The target is 7,8-dihydroneopterin aldolase from Zoogloeaceae.

Target sequence: MDHDCLIRLDGLCLQASIGIYAHEIAAPQPLEVDLRLAIDGTLAARSDDIRHTVDYDQVVDALEGLLAGRHFNLLEHLSQAMLDLLGQRFPLKRAEITLAKPLAVPKARRVSVTRSAEWKREAVKVVAL

Starting binder, the first parent: QQRRDRREYDRYLAELAERQLEFTGELLARAMADGDSRETIAALLEAYRYMQRYLRSVERRLRQ

Predicted complex (target, then binder):
Amino acid sequence: MDHDCLIRLDGLCLQASIGIYAHEIAAPQPLEVDLRLAIDGTLAARSDDIRHTVDYDQVVDALEGLLAGRHFNLLEHLSQAMLDLLGQRFPLKRAEITLAKPLAVPKARRVSVTRSAEWKREAVKVVAL
Amino acid sequence: QQRRDRREYDRYLAELAERQLEFTGELLARAMADGDSRETIAALLEAYRYMQRYLRSVERRLRQ
């Protein structure tokens, strides 16, 4: 039985070195991140133990670590790199990420890319104590 | 309702742009003080000017 838990982090604002224009290469800019993360919620729901869910602070730390000291050209590539990193670090079944450069186009309100990924995970089983 | 939501978002963008303008201005000032290359200073100035133009564009939308 599949009891997925959907976790949302919306409106996370990070500084990123992203884009191909000279002004984007010269200075970091705001990057908005929305996350939809699906995990198997069975064990966390029973145990009330943070070790059985996704620690939100660790997600933010992982994303900031990926961005630190690196330049990315395309939102499409950065979004894939973030999905790959999150899938490696956390027991995600599915994820959707939206990355936006809110200040990128003066005549537009927002420029964004959305990508998703799925991973095949073994179902978590409750072991008798 | 949609117009009010868009105006609220434009105010957010203006605040974000003001912070980014200050940030790029600080980077530019530091690069000049440190004697960084002309290319580096020119690129930072372009970033600063871009944010000035962006902010003016958002402010124009807010007045409409």

No laboratory measurements stand behind this talk: the structures and the effects on binding are all computational predictions.

## Mutant 1: positions 9 and 20

The first mutant carried Y to D at position 9 and Q to W at position 20, both on the binder's first helix. Against the parent, this pair was predicted to leave a poorer binder, so the parent stayed. In the parent, Y9 packed against the target's R109, while Q20 hydrogen-bonded to the backbone of P28 and packed on P30 and L103. D9 formed a salt bridge with R109, but neighboring D10 lost its own. W20 kept the P28 hydrogen bond and P30, reached Q15 and Q29, and gave up L103. Perhaps the new acid merely took over a charge pairing that D10 already supplied.

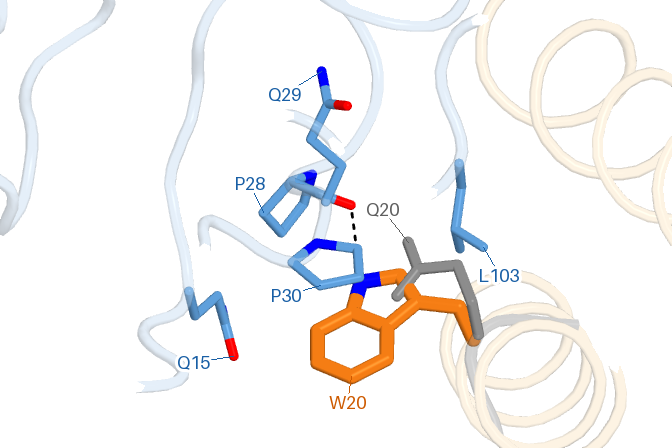
Q to W at position 20, with the old side chain gray, the new one orange, and target residues Q15, P28, Q29, P30 and L103 blue. Here and below, any dashes link polar atoms that lie close in one sampled model; the description keeps to bonds found in a majority of the models.

## Mutant 2: positions 6 and 54

Next came R to D at position 6, on helix one, with Y to F at position 54, on helix two. Versus the parent, this variant was probably an equally good binder, and the parent was kept. R6 had packed on the target's R109 and hydrogen-bonded to it through its own backbone, despite the two like charges sitting close. D6 still packed there and added a salt bridge. At position 54, Y had hydrogen-bonded to the backbone of P102; F lost that bond, kept L103 and P106, and added V105. The better charge match and the lost hydrogen bond may have roughly cancelled.

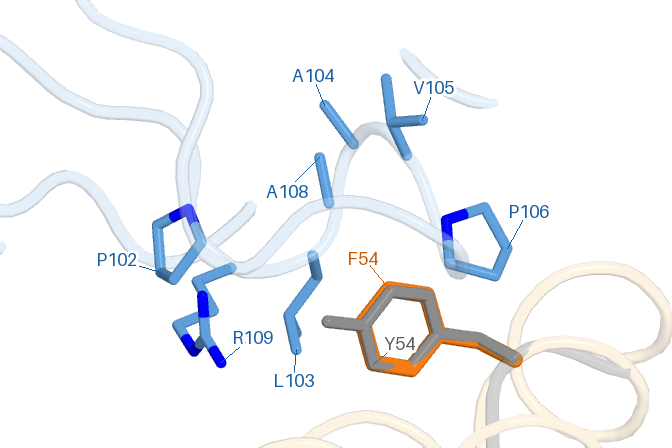
Y to F at position 54, near target residues P102, L103, A104, V105, P106, A108 and R109.

## Mutant 3: positions 6 and 17

This mutant combined R to F at position 6 with A to I at position 17, both on helix one. Per the model, binding moved downward relative to the parent, and neither mutation was carried forward. F6 still packed on the target's R109, but the backbone hydrogen bond was gone, along with the nearby like charge. A17 had only grazed L103, whereas I17 packed firmly against it. That extra greasy contact evidently did not pay its way; one possibility is that the larger side chain crowded a place that suits a small one.

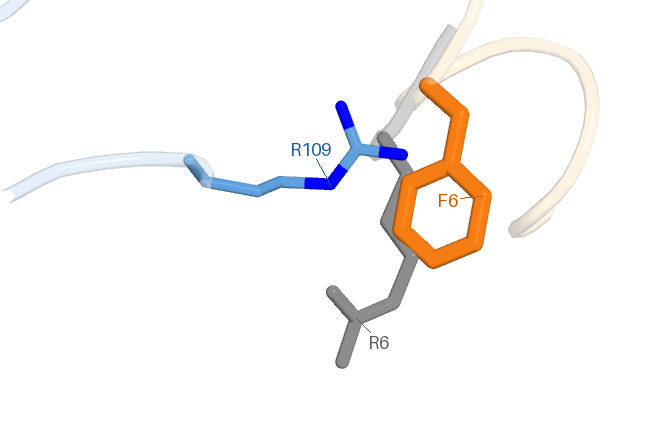
R to F at position 6, beside the target's R109.

## Mutant 4: positions 12 and 46

Here the mutations were Y to A at position 12, on helix one, and E to R at position 46, on helix two. Together they were expected to weaken binding by a large margin, so the parent stood. In the parent, Y12 hydrogen-bonded to the target's E32, and E46 came just within reach of H23. The model gave no trustworthy placement for the mutant, so its new contacts can't be read. Alanine has no polar side-chain group with which to replace the tyrosine's hydrogen bond, which may be part of the story, but the two mutations were never separated.

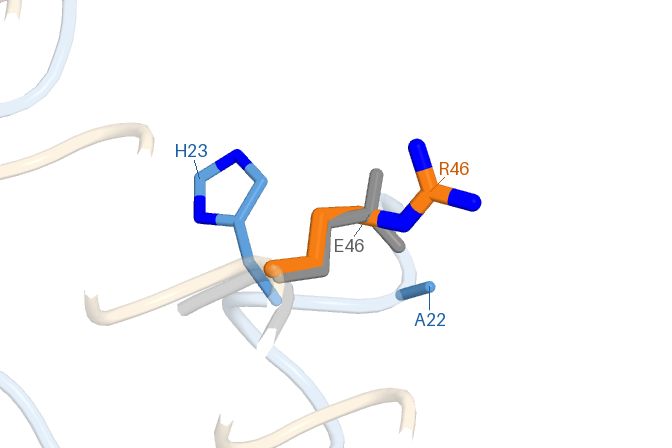
E to R at position 46, laid onto the parent's pose, near target residues A22 and H23.

## Mutant 5: positions 27 and 61

The fifth mutant had L to A at position 27, toward the end of helix one, and R to L at position 61, late in helix two. Carrying both, the binder was predicted to be impaired in binding relative to the parent, which remained in place. L27 had packed on the target's own A27; the shorter alanine made no lasting contact. R61 had hydrogen-bonded to the backbone of P106, and L61 kept no steady contact either. R6 also stopped packing on R109. A plausible reading is that one mutation removed needed bulk and the other a needed polar group.

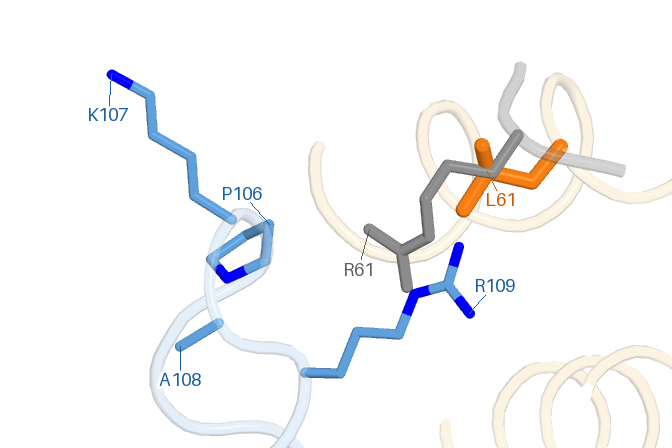
R to L at position 61, near target residues P106, K107, A108 and R109.

## Mutant 6: positions 9 and 10

Two neighbors on helix one changed together: Y to R at position 9 and D to Y at position 10. Within the binding region, the pair was predicted to have a neutral influence on binding, and the parent was retained. R9 traded packing on the target's R109 for a salt bridge with E32, though it also sat near the like charge of R110. Y10 made no steady contact, so D10's salt bridge with R109 disappeared. R61's hydrogen bond to the backbone of P106 went too. One ionic pairing gained and another lost would fit a flat result.

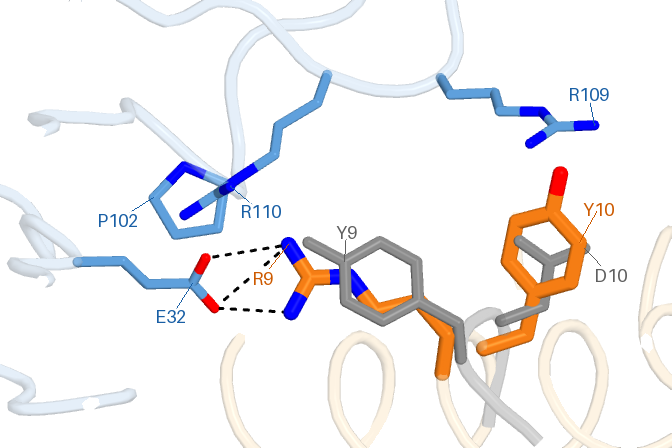
Y to R at position 9 and D to Y at position 10, near target residues E32, P102, R109 and R110.

## Mutant 7: positions 12 and 43

This one paired Y to K at position 12 with A to I at position 43, on helix two. Against the parent, it was predicted to be a poorer binder, and the parent carried on. K12 replaced the tyrosine's hydrogen bond to the target's E32 with a salt bridge. I43 packed on A26, where A43 had lightly touched A22, H23 and A26. Elsewhere, D10 lost its salt bridge with R109. On paper, both mutated positions kept reasonable partners, so the contacts don't really explain the decline.

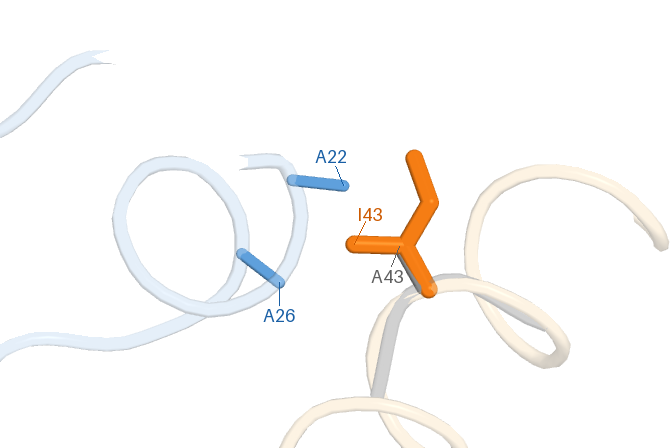
A to I at position 43, near target residues A22 and A26.

## Mutant 8: positions 9 and 16

Now Y to S at position 9 was joined by L to M at position 16, one helix turn or so beyond Y12. Versus the parent, the variant was probably an equally good binder; the parent was kept. S9 lost the packing on the target's R109. M16 held all three of leucine's partners: P30, P102 and L103. Q20 gained a hydrogen bond to Q15, while R6 and D10 both let go of R109. Methionine is nonpolar and similar in size to leucine, which would suit the unchanged packing at position 16.

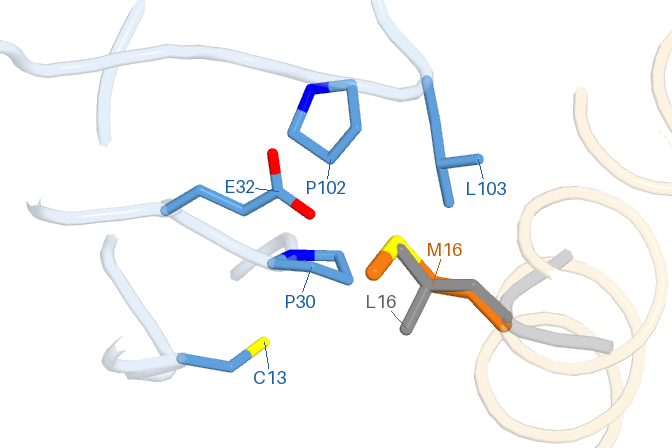
L to M at position 16, near target residues C13, P30, E32, P102 and L103.

## Mutant 9: positions 9 and 46

The pair here was Y to L at position 9 and E to P at position 46. Per the model, binding moved sharply downward relative to the parent, so both mutations were dropped. The parent's Y9 packed on the target's R109, and E46 made slight contact with H23. For the mutant, no pose was reliable enough to compare. Proline generally disrupts a helix when placed within one, and position 46 lies inside helix two, so damage to the binder's own shape is a reasonable suspicion. The leucine's share remains unknown.

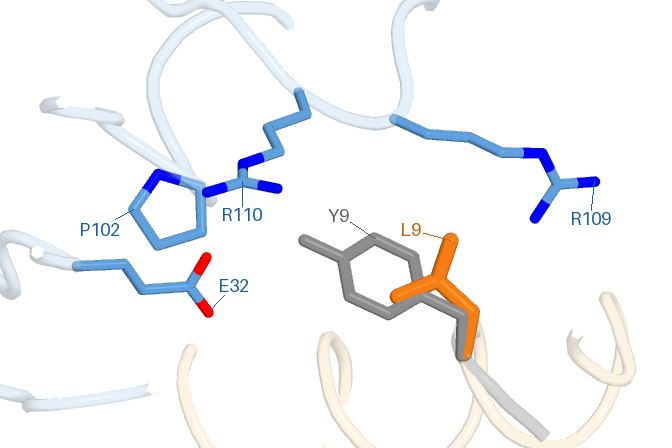
Y to L at position 9, laid onto the parent's pose, near target residues E32, P102, R109 and R110.

## Mutant 10: positions 17 and 27

Two larger side chains went onto helix one: A to Y at position 17 and L to F at position 27. They were expected to weaken binding greatly, and the parent remained. Y17 packed on the target's L103 and hydrogen-bonded to the backbone of A104. F27 moved its packing from A27 to P28. Y9 picked up a hydrogen bond to R110, but R6 no longer packed on R109 and D10 lost its salt bridge there. The added bulk may have disturbed the fit around R109, despite making good-looking contacts of its own.

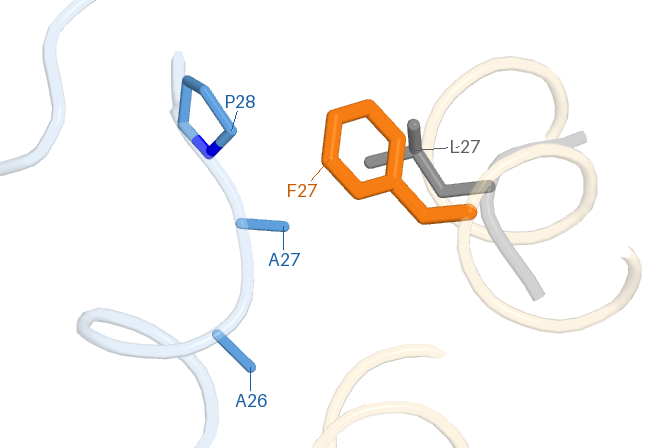
L to F at position 27, near target residues A26, A27 and P28.

## Mutant 11: positions 17 and 44

This mutant put lysine at two sites: A to K at position 17, on helix one, and L to K at position 44, on helix two. Carrying them, the binder was predicted to be severely impaired relative to the parent, which was kept. A17 had only brushed the target's L103, and L44 had packed on A26. The mutant's pose was too uncertain to show where either lysine went. A charged side chain is a poor replacement for leucine against an alanine, which may have contributed at position 44.

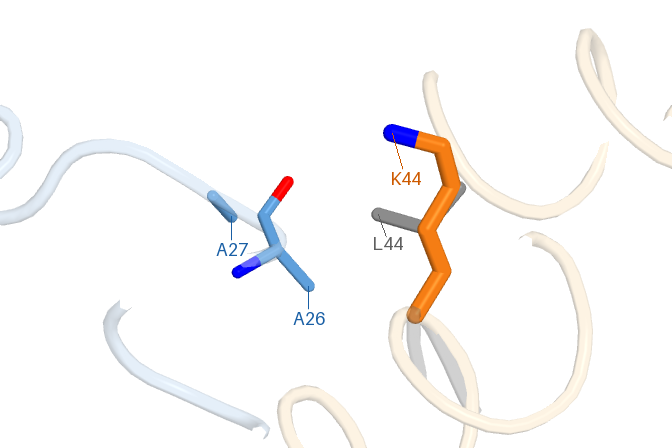
L to K at position 44, laid onto the parent's pose, near target residues A26 and A27.

## Mutant 12: positions 6 and 16

Next were R to Q at position 6 and L to H at position 16. The pair was predicted to disfavor binding strongly, leaving the parent in place. R6 had contacted the target's R109, and L16 had packed among P30, P102 and L103. No dependable pose emerged, so the replacements' contacts are unknown. Histidine is more polar than leucine and would probably suit those nonpolar neighbors less well, but the change at position 6 came along with it.

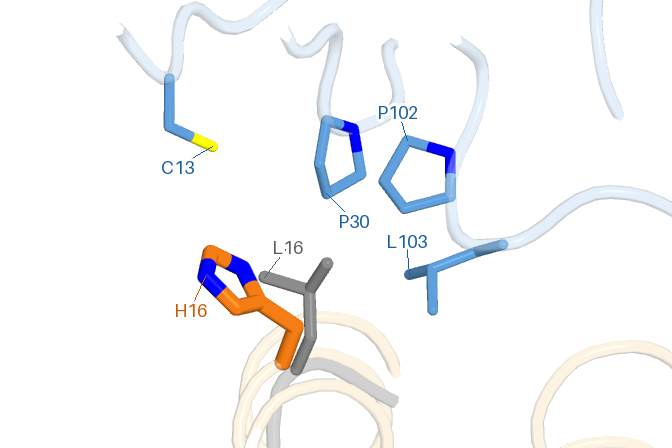
L to H at position 16, near target residues C13, P30, P102 and L103.

## Mutant 13: positions 6 and 50

Here R to N at position 6 met Y to F at position 50, in the middle of helix two. Against the parent, this mutant was predicted to be a better binder, and it became the new parent, carrying both N6 and F50. N6 still packed on the target's R109, without arginine's like charge or backbone hydrogen bond. Y50 had packed on H23, L103 and P106 and hydrogen-bonded to the backbone of L103 and A104. F50 gave up those hydrogen bonds and packed on A104 and P106, while E46 settled against H23. The contact list alone doesn't explain the gain, and the two mutations can't be separated.

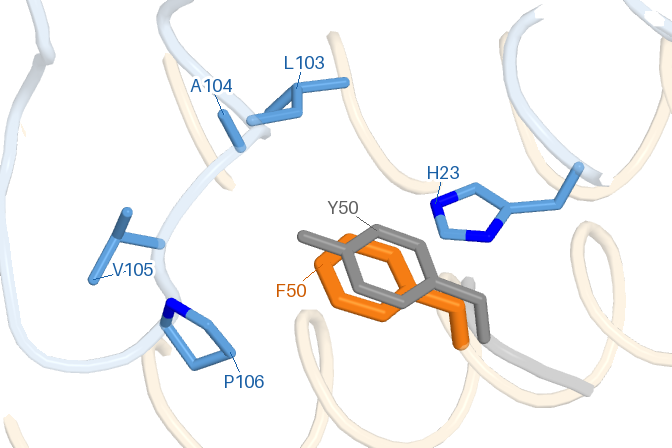
Y to F at position 50, near target residues H23, L103, A104, V105 and P106.

## Mutant 14: positions 13 and 43

On the new parent came L to H at position 13, on helix one, and A to M at position 43, on helix two. Versus that parent, this was probably the weaker binder, so neither mutation was kept. L13 had packed on the target's P102 and R109; H13 did the same and hydrogen-bonded to both backbones. M43 extended A43's packing on A22 to I25 and A26. N6 swapped its packing on R109 for a hydrogen bond, D10 lost its salt bridge there, and E46 left H23. Those losses elsewhere may have outweighed the local gains.

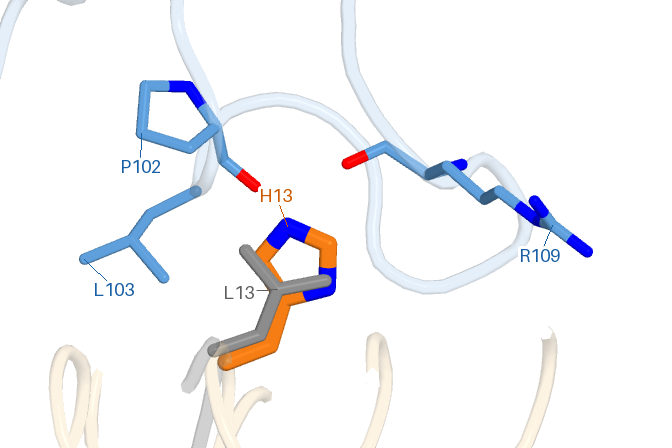
L to H at position 13, near target residues P102, L103 and R109.

## Mutant 15: positions 10 and 51

This mutant carried D to M at position 10 and M to R at position 51, the latter on helix two. Per the model, binding moved downward relative to the parent, which stayed. M10 made no steady contact, ending the salt bridge with the target's R109. R51 exchanged packing on L103 for a hydrogen bond to its backbone. A17 now packed on L103 and Q20 bonded to Q15, but N6 and L13 pulled away from R109, and L27 from the target's A27. Losing the acid opposite R109 is a likely contributor.

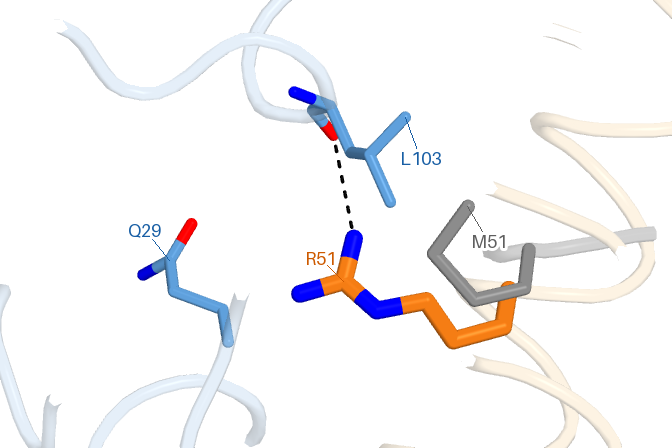
M to R at position 51, near target residues Q29 and L103.

## Mutant 16: positions 6 and 50

The same two positions as in mutant 13 changed again: N to Q at position 6 and F to W at position 50. They were expected to weaken binding, and the parent held. Q6 still packed on the target's R109. W50 touched more than F50 had, packing on H23, L103, A104 and P106, while E46 lost its packing on H23. Tryptophan is larger than phenylalanine, and may have displaced E46; more contacts at one position did not bring a better prediction overall.

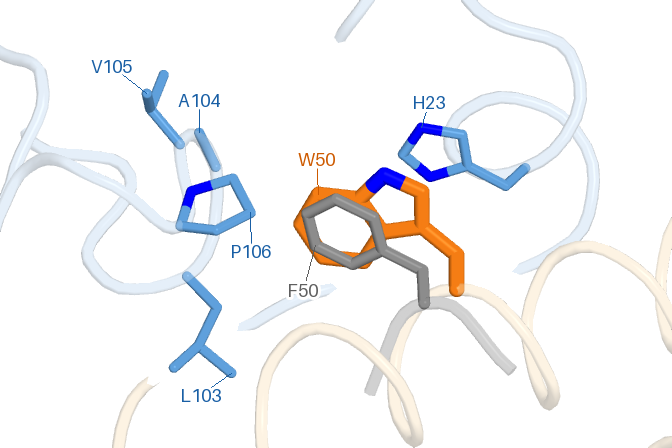
F to W at position 50, near target residues H23, L103, A104, V105 and P106.

## Mutant 17: positions 9 and 54

Y to R at position 9 returned, this time with Y to H at position 54. Carrying both, the binder was predicted to be improved relative to the parent, and it became the parent in turn. Y9 had been hydrogen-bonding to the target's E32 and packing on R109. R9 formed a salt bridge with E32, hydrogen-bonded to the backbone of R109 and still packed there, despite the like charge of R110 nearby. H54 kept its packing on L103, V105 and P106, but moved its backbone hydrogen bond from P102 to L103. Y12 lost its bond to E32. The opposite charges of R9 and E32 may have helped, this time with D10 left in place.

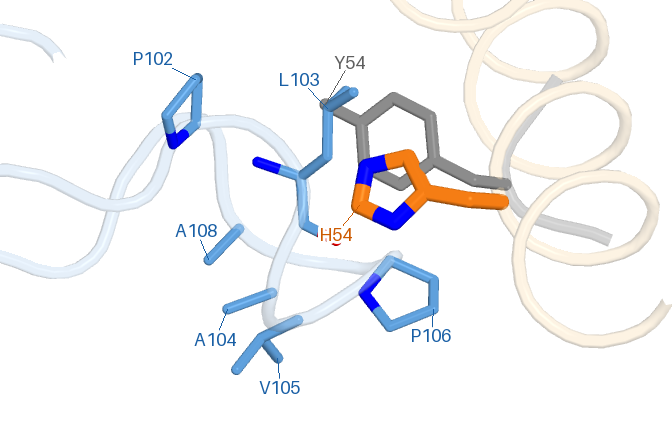
Y to H at position 54, near target residues P102, L103, A104, V105, P106 and A108.

## Mutant 18: positions 23 and 40

Finally, F to L at position 23, on helix one, was combined with T to Y at position 40, on helix two. The pair was predicted to have a neutral influence on binding, so the parent was not replaced. F23 had packed on the target's P28; L23 only skimmed Q15 and P28. T40 had no steady partner, whereas Y40 packed on A26. Q20 also gained a hydrogen bond to Q15. Weaker packing at one site and new packing at another may have balanced out.

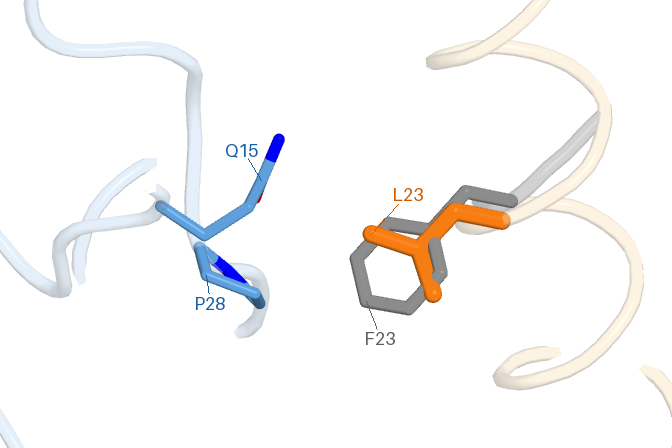
F to L at position 23, near target residues Q15 and P28.

## Where the design ended

The best design was mutant 17, predicted to be a far better binder than the starting one. It differed at four positions: N6, R9, F50 and H54.

Final binder: QQRRDNRERDRYLAELAERQLEFTGELLARAMADGDSRETIAALLEAYRFMQRHLRSVERRLRQ

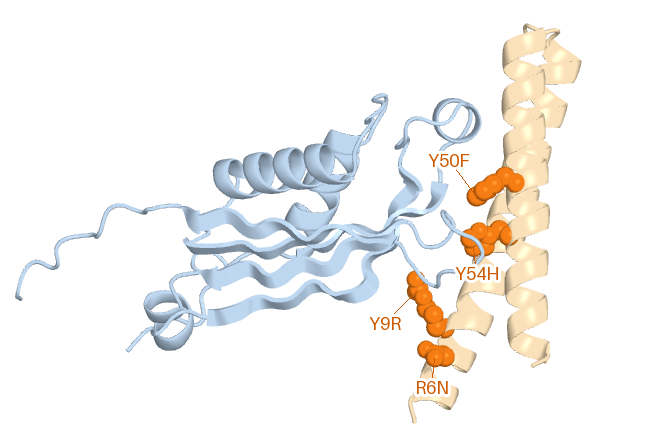
The whole final complex, with the target pale blue, the binder pale orange, and the side chains that differ from the start, at positions 6, 9, 50 and 54, as orange spheres.

## What this target wants from a binder

The predictions favor a nonpolar strip on helix one facing the target's P30, P102 and L103. Leucine served at positions 13 and 16, and methionine looked tolerable at 16; histidine appeared in losing pairs at both. Farther along, leucine at 27 looked preferable to alanine or phenylalanine, though neither was tested alone. Position 17 seems best left small, since isoleucine, tyrosine and lysine all came in weaker mutants.

Around the target's E32 and R109, charge matters. The final model paired R9 with E32 and D10 with R109, and keeping both is the sensible default. R9 without D10 gave no predicted gain. At position 6, asparagine was in the winning pair, while aspartate was neutral in its pair; phenylalanine and glutamine fared worse in theirs.

Helix two wants moderate side chains against the loop from L103 to P106: phenylalanine rather than tryptophan at 50, and histidine at 54, with methionine kept at 51. R61 is worth keeping for its hydrogen bond to the backbone of P106. Nearer H23 and A26, the predictions favor alanine at 43, leucine at 44 and glutamate at 46, and advise against proline within the helix.

Most of these lessons come from paired mutations, so they are leads for single-mutation tests, not settled rules. The broader one is that a new contact counts for little if it costs the binder its hold elsewhere.